# Fitting a nanobody to an Hpt domain-containing protein

The starting design is a nanobody that sets its three CDR loops against a largely helical face of its target, an Hpt domain-containing protein from an Anaerolineales bacterium.

Target sequence: MTEIMQELTGIGDRTPDEPLDFGRLTQTLGNELVEQLPFLLGSLLDEVPVQMSQIGYAIKADAWPEGVRMAHGLKGTSRWFAADALELAALELEEACRVENLHAAERGLLKVKLEAARLREWLERYTAHS

Starting nanobody: DVQLVESGGGLVHPGGSLRLSCAASGRTSRILIMGWFRQAPGKDREFVAAILVVLGPTYYADSVQGRFTISRDNDKNSVYLQMNSLKPEDTAVYYCAAKLGLLNFEDEEAYNYWGRGTQVTVSS

Predicted starting complex, target first:
Amino acid sequence: MTEIMQELTGIGDRTPDEPLDFGRLTQTLGNELVEQLPFLLGSLLDEVPVQMSQIGYAIKADAWPEGVRMAHGLKGTSRWFAADALELAALELEEACRVENLHAAERGLLKVKLEAARLREWLERYTAHS
Amino acid sequence: DVQLVESGGGLVHPGGSLRLSCAASGRTSRILIMGWFRQAPGKDREFVAAILVVLGPTYYADSVQGRFTISRDNDKNSVYLQMNSLKPEDTAVYYCAAKLGLLNFEDEEAYNYWGRGTQVTVSS
């Protein structure tokens, strides 16, 4: 139990290897809100692939301001969940779109997908131990 | 299938207060976020505040942080915007909006349902 909880939350609750800072999240949402976490985080993670496709389409159509807006929104929502790695990936994607760098934007899309997958795996372990 | 009706707008002197209400009706059980936007004459519509209606966390534009408070009454399917320390720059039509997802809550294009708006005028 203790080792698993330390693995899930990271040593010191600030390790960059955790896809979600559970300690900070519980301080923000309170304990009763943690019961809704699988539903809310699941909803976010279901939305991410659709949004990444929309950003990919926007980039190919030279609609860079659309890409900036969508990545900015993902960054803000990731912050709400204390999902620092996903938030950083969204920030990098946002900046790639702002400077209209196609290769950086494509790398940013892949990085968001990777971090979303890490967060999904974390959520599956969280619900398995609940 | 969702209807949003704003009320509470009006004329107020600088430094005054107003409380806006937004009642949601229809198929409201899938709404995750409700928010307020505003549009001043000659300007683009801008984000003001949002609330995750299931849980209550709130978000504010920098320009209103500390002066405005968004809140909810889930029994009445309503959200409120308490506006204190009003400035002439707050003069705008205020719109209530609702969205079915969590992403892009500051982006007006991400909201699924909109009210007609209520006028707020802050003038000497």

All structures and binding outcomes here are computer predictions, not laboratory measurements. Residues are numbered sequentially along each chain, not by an antibody scheme.

In CDR1, Leu32 rests on target Phe39. In CDR2, Leu52, Val54, Leu55 and Pro57 cover a mostly hydrophobic target patch of Leu29, Leu33, Gln36, Leu40 and Trp80. In CDR3, Leu102 and Leu103 flank target Leu44, and Phe105 leans on target Thr77. Binder Asn104 and Glu106 hydrogen-bond to target Gln51 and His72, respectively.

Each variant mutates the current lead, initially this design, and is compared with it.

## CDR2 and the hydrophobic patch

Q: How does P57N change predicted affinity?

A: It holds about steady. Binder Pro57 touches target Leu29 and Trp80, while the polar asparagine keeps only Trp80. Binder Leu52 also slips off target Leu40. Neither the proline ring nor these lost contacts seem essential. The lead is unchanged.

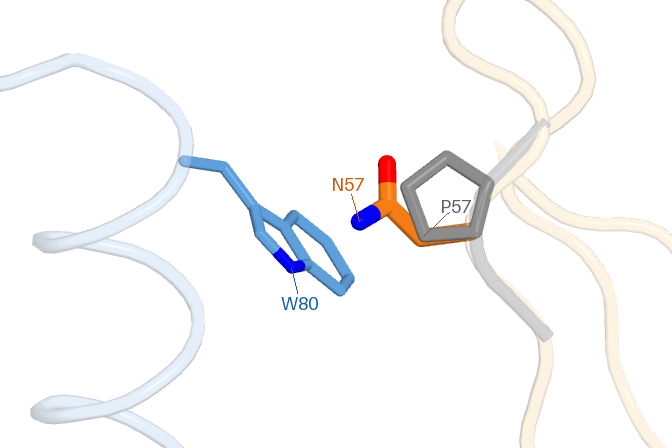
P57N beside target Trp80, with the old binder laid onto the new pose, the old side chain gray, the new one orange and the target blue. Dashes in these pictures mark polar contacts in a single prediction; only those that persist from model to model count as bonds in the text.

Q: Is L55T predicted to be better, worse or a tie?

A: A tie, so it is set aside. Binder Leu55 reaches target Leu33, Gln36 and Leu40, whereas the shorter, more polar threonine reaches only Leu33. Binder Leu52 again leaves target Leu40. This edge of the patch appears forgiving.

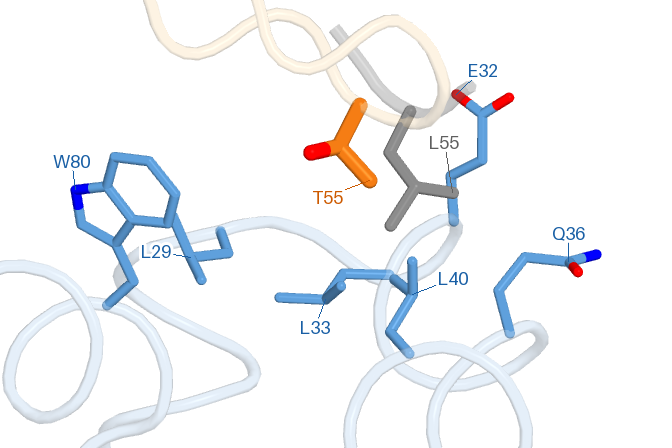
L55T among target Leu29, Glu32, Leu33, Gln36, Leu40 and Trp80.

## CDR3 and CDR1 along the helices

Q: Would N104H make the binder better?

A: Probably not; the prediction is worse, and Asn104 stays. Histidine keeps the hydrogen bond to target Gln51 and trades packing on Gly73 for packing on Gln51 and Met70. Its rigid ring may fit awkwardly here, though the contacts show no clear cause.

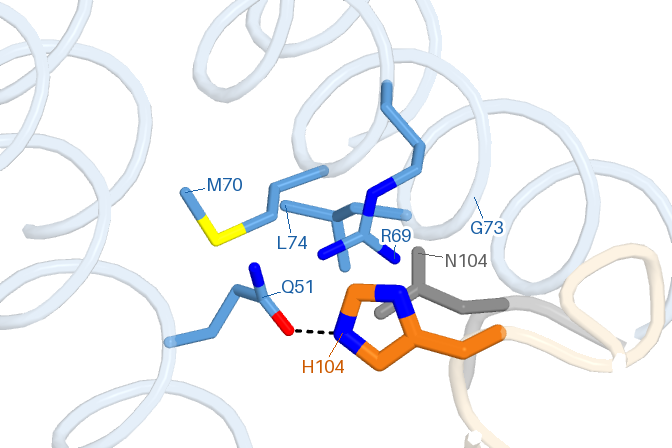
N104H with target Gln51, Arg69, Met70, Gly73 and Leu74.

Q: Does N104K help the binder hold the target?

A: No, predicted binding stays about the same. The long, flexible lysine gives up target Gln51 and Gly73 and hydrogen-bonds to Gln54 instead. Binder Leu55, Leu103 and Phe105 pick up target Leu29, Val48 and Gly73, respectively, while binder Leu52 loses target Leu40. The gains may simply offset the losses, and the lead stands.

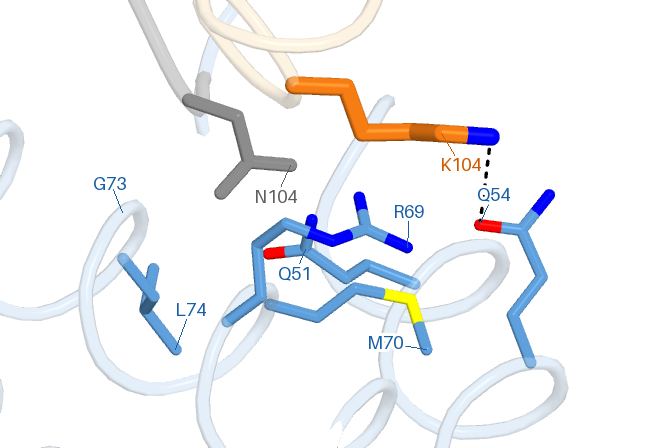
N104K with target Gln51, Gln54, Arg69, Met70, Gly73 and Leu74.

Q: What happens to predicted affinity with L103Y + F105Y?

A: It falls sharply, and the pair is dropped. In the lead, binder Leu103 nestles among target Leu44, Glu47, Gln51, Leu74 and Thr77, and Phe105 touches target Thr77. The variant cannot be placed reliably, so its contacts are unknown. Tyrosine may be too bulky for the enclosed site at 103, but this variant cannot separate the two mutations.

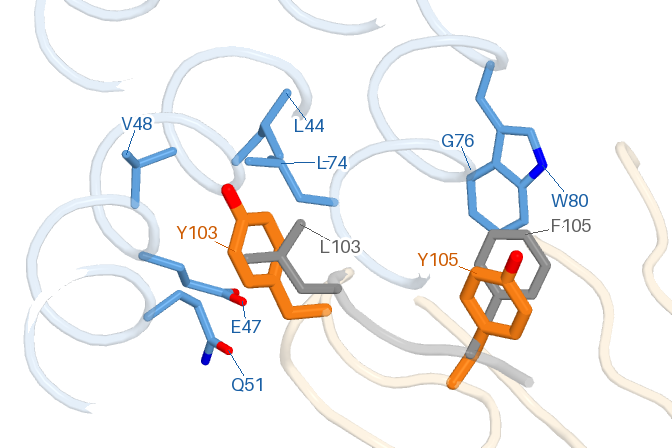
L103Y + F105Y with target Leu44, Glu47, Val48, Gln51, Leu74, Gly76 and Trp80.

Q: Better, worse or a tie: where does the prediction put L102Q?

A: Far worse, with no trustworthy binding pose. Binder Leu102 lies against target Leu40, Leu44 and Phe81, while its backbone hydrogen-bonds to target Glu47 and Thr77. Glutamine is similar in size, but its amide would probably lack partners on that greasy surface. Leucine stays.

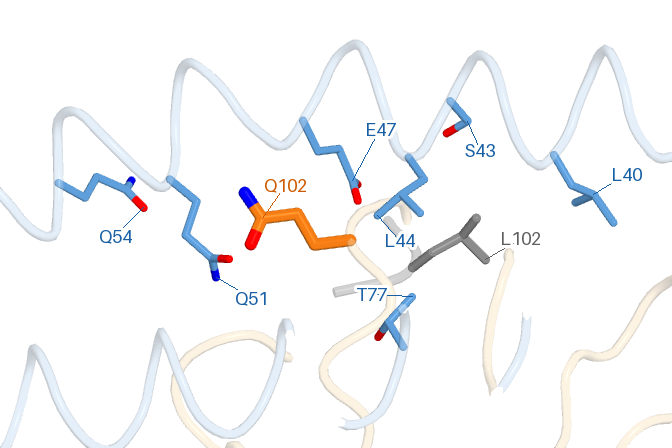
The L102Q variant laid onto the earlier design's pose, near target Leu40, Ser43, Leu44, Glu47, Gln51, Gln54 and Thr77.

Q: Would L32R + D107N improve the binder?

A: Probably not; modelled binding looks unchanged. Binder Arg32 rests on target Phe39 as leucine does, plausibly through its long hydrocarbon stem. Binder Asp107 only grazes target Arg69, and the neutral asparagine settles against it. Binder Leu52 loses target Leu40. Neither mutation is kept.

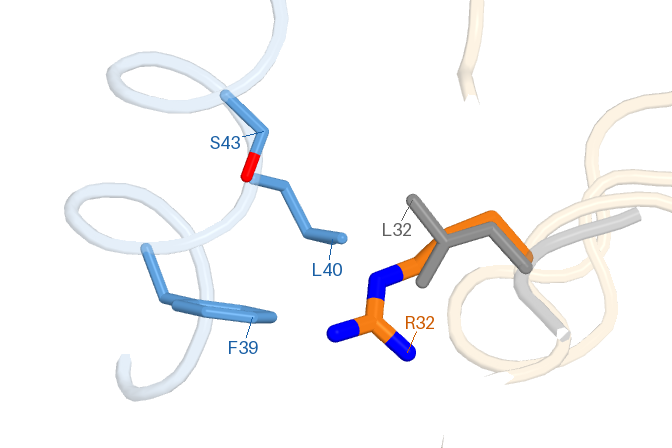
L32R beside target Phe39, Leu40 and Ser43.

Q: Does L103D tighten binding?

A: No, predicted binding is far weaker, and no dependable pose emerges. Aspartate would remove leucine's hydrophobic packing against target Leu44 and Leu74 and put a negative charge beside target Glu47. Both effects are likely to be costly, so the lead keeps Leu103.

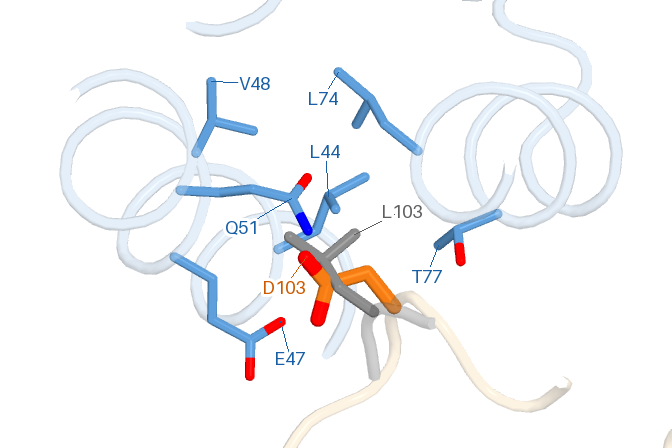
The L103D variant laid onto the earlier design's pose, among target Leu44, Glu47, Val48, Gln51, Leu74 and Thr77.

Q: Describe the effect of L32I on predicted affinity.

A: It stays level, and the lead stands. Isoleucine meets target Phe39 just as leucine does, suggesting that the position of the branch matters little. Binder Leu102 swaps its backbone hydrogen bond to target Thr77 for packing on the same residue.

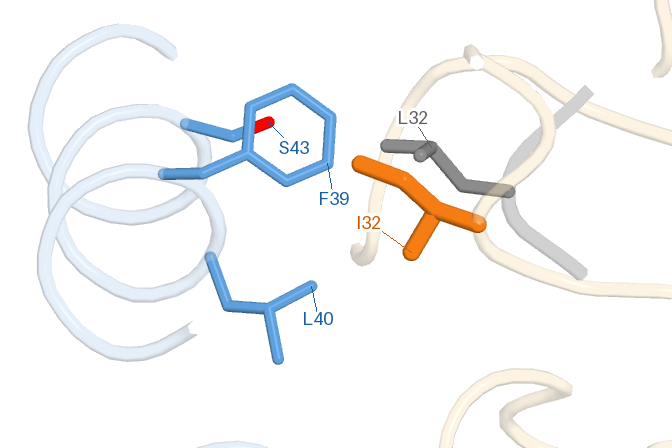
L32I beside target Phe39, Leu40 and Ser43.

Q: Should E106D be tagged better, worse or a tie?

A: Better in the prediction, and it becomes the current lead. The shorter acid loses the hydrogen bond to target His72 and only brushes target Arg69. Binder Val54 gains target Leu33 and Leu40, while binder Leu52 loses target Leu40 and binder Leu102 loses its backbone bond to target Thr77. Attraction to the positive arginine or a reseating of the binder may help, but the contacts do not settle it.

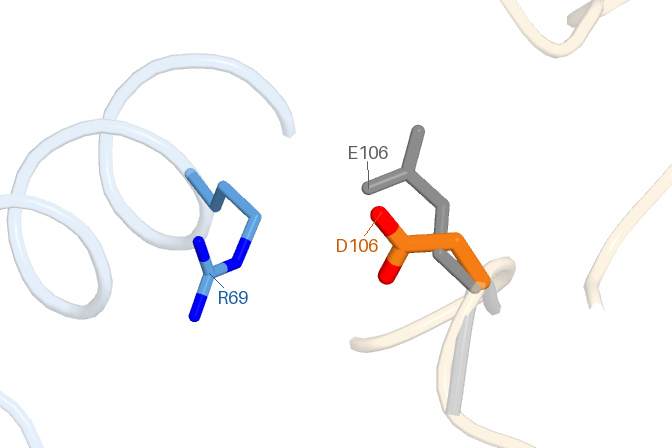
E106D near target Arg69, with the old binder laid onto the new pose.

## CDR2 around Trp80, with the neighbouring loops

Q: Would P57G make for a better binder?

A: Probably, yes; predicted binding improves, and P57G joins E106D in the lead. Proline packs against target Trp80, which glycine hardly reaches. However, binder Val54 gains target Gln36, and binder Leu55 gains target Leu40 and Phe81. Since asparagine here gave a tie on the starting design, the benefit may come from glycine's unusual backbone freedom, which could let its neighbours settle.

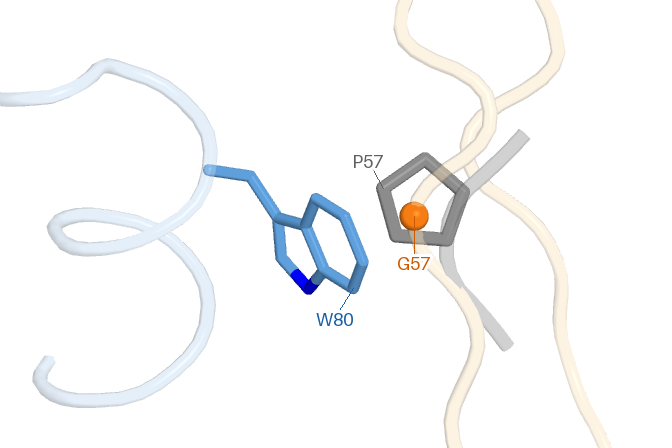
P57G beside target Trp80.

Q: Does L32F + N104S strengthen binding?

A: No, it is predicted to bind worse, and the pair is dropped. Binder Phe32 spreads from target Phe39 onto Leu40 and Ser43, and Ser104 keeps the hydrogen bond to target Gln51. Meanwhile, binder Val54, Leu55 and Tyr59 lose target Gln36, Leu40 and Trp80, respectively. The large ring may displace CDR2, but neither mutation can be singled out.

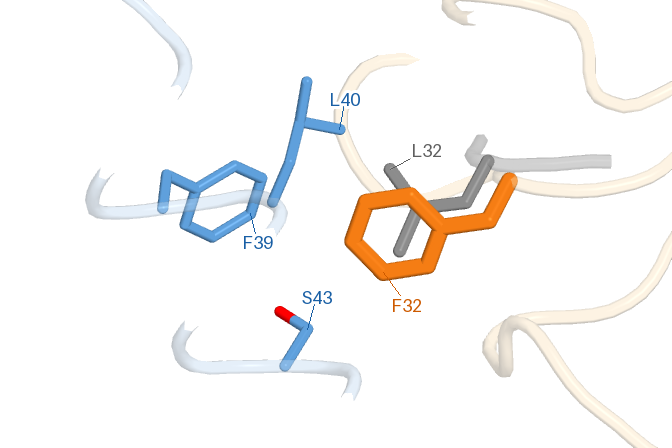
L32F beside target Phe39, Leu40 and Ser43.

Q: How does predicted affinity respond to L55I + F105Y?

A: It rises, and both mutations enter the lead. Binder Ile55 keeps leucine's contacts with target Trp80 and Phe81 but releases Leu29 and Leu40, and binder Val54 leaves target Gln36. Binder Tyr105 lies on target Gly73, as phenylalanine does in the previous lead. These contacts do not explain the gain, and the credit cannot be divided. Tyrosine is evidently acceptable at 105, which points to L103Y as the likelier problem in the earlier pair.

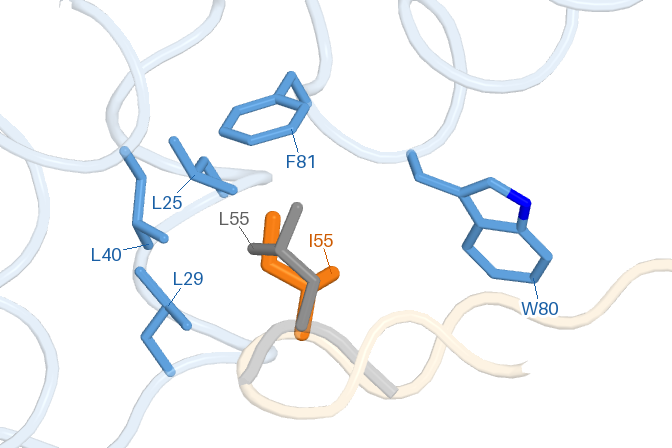
L55I with target Leu25, Leu29, Leu40, Trp80 and Phe81.

Q: Is the forecast for L52A better, worse or a tie?

A: Worse, so Leu52 stays. Alanine still touches target Trp80, but a methyl group probably covers much less of the ring than leucine does. Binder Tyr59 also loses target Gly76, hinting that Leu52 helps support nearby packing.

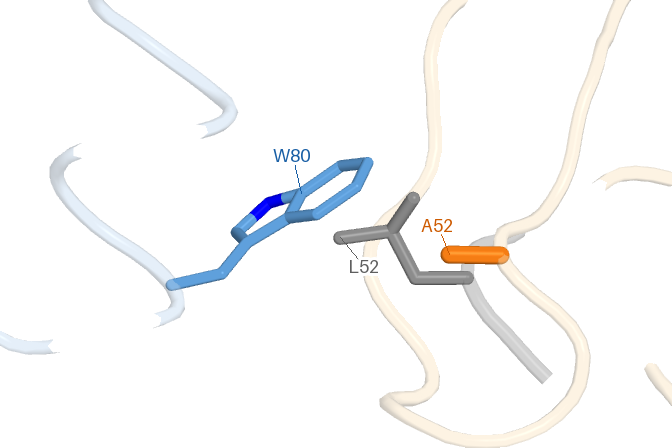
L52A beside target Trp80.

## CDR3 near Arg69 and Leu44

Q: Would D107V make the binder better?

A: Probably not; the prediction looks unchanged. Binder Asp107 just skims target Arg69, and valine makes no lasting target contact, although binder Val54 regains target Gln36. The charge at 107 seems to contribute little. The lead stands.

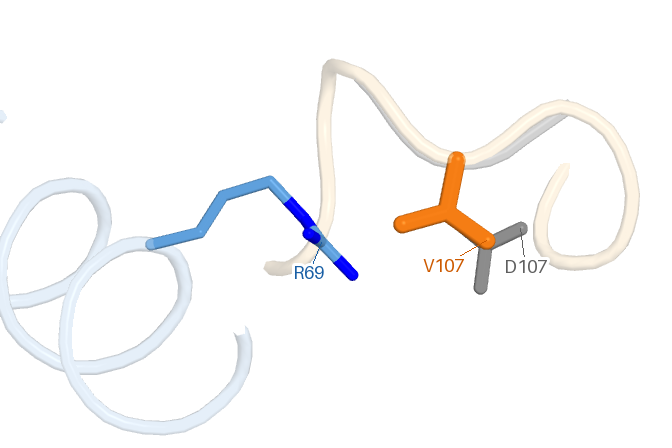
D107V near target Arg69.

Q: Does L102F + D107V give a tighter hold on the target?

A: No, predicted binding is about the same, and neither mutation is kept. Binder Phe102 preserves leucine's packing on target Leu44 and Phe81 and the backbone bond to Glu47, and adds target Leu40 and Ser43. Binder Val107, like aspartate, grazes target Arg69, which now hydrogen-bonds to binder Asn104. Since D107V alone is a tie, phenylalanine seems tolerated at 102 without offering an advantage.

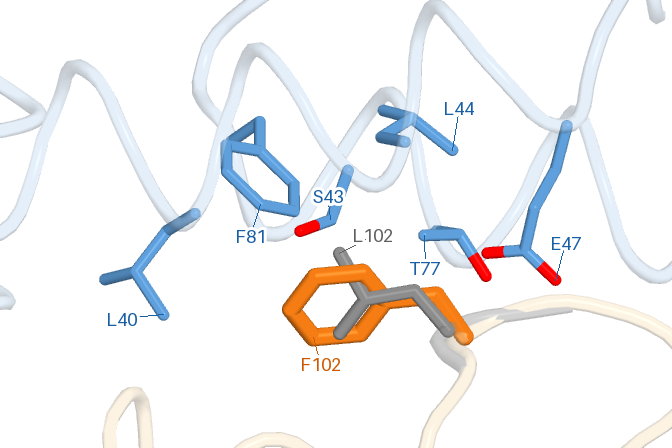
L102F with target Leu40, Ser43, Leu44, Glu47, Thr77 and Phe81.

## The assembled interface

The best design carries L55I + P57G + F105Y + E106D. It is predicted to bind far better than the start, with a confidently modelled interface.

Final nanobody: DVQLVESGGGLVHPGGSLRLSCAASGRTSRILIMGWFRQAPGKDREFVAAILVVIGGTYYADSVQGRFTISRDNDKNSVYLQMNSLKPEDTAVYYCAAKLGLLNYDDEEAYNYWGRGTQVTVSS

In this complex, binder Asp106 forms a salt bridge with target Arg69. Binder Tyr59 lies against target Gly76 and Trp80 and hydrogen-bonds to target Thr77, including its backbone.

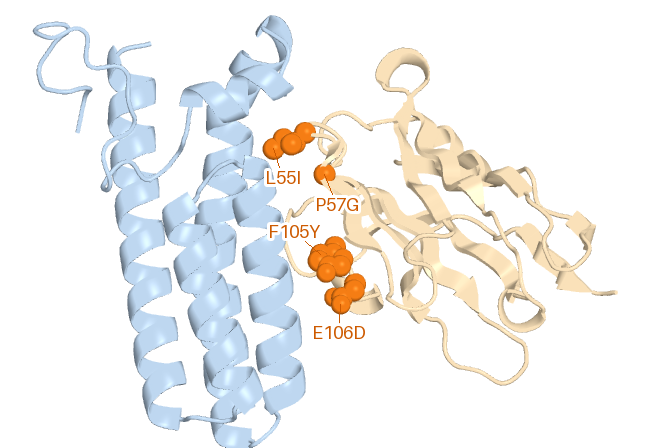
The whole final complex, with the target pale blue, the binder pale orange and the side chains that differ from the start as orange spheres.

## What this target wants

The predictions favor a hydrophobic CDR3 anchor around target Leu44, with backbone hydrogen bonds to target Glu47. Binder position 102 accepts leucine or phenylalanine, while 103 fares best as leucine. Around target Trp80 and Phe81, they favor a substantial hydrophobic side chain at binder position 52 and a flexible glycine at 57. Ile55 and Tyr105 are supported as a pair.

At the polar rim, the predictions favor the short acid Asp106 near target Arg69, and asparagine or lysine at 104 to reach target Gln51 or Gln54. Binder positions 32 and 107 appear more permissive.

They count against glutamine at 102, aspartate and probably tyrosine at 103, histidine at 104, alanine at 52, and Phe32 paired with Ser104. Extra contacts alone are no guarantee of better predicted binding.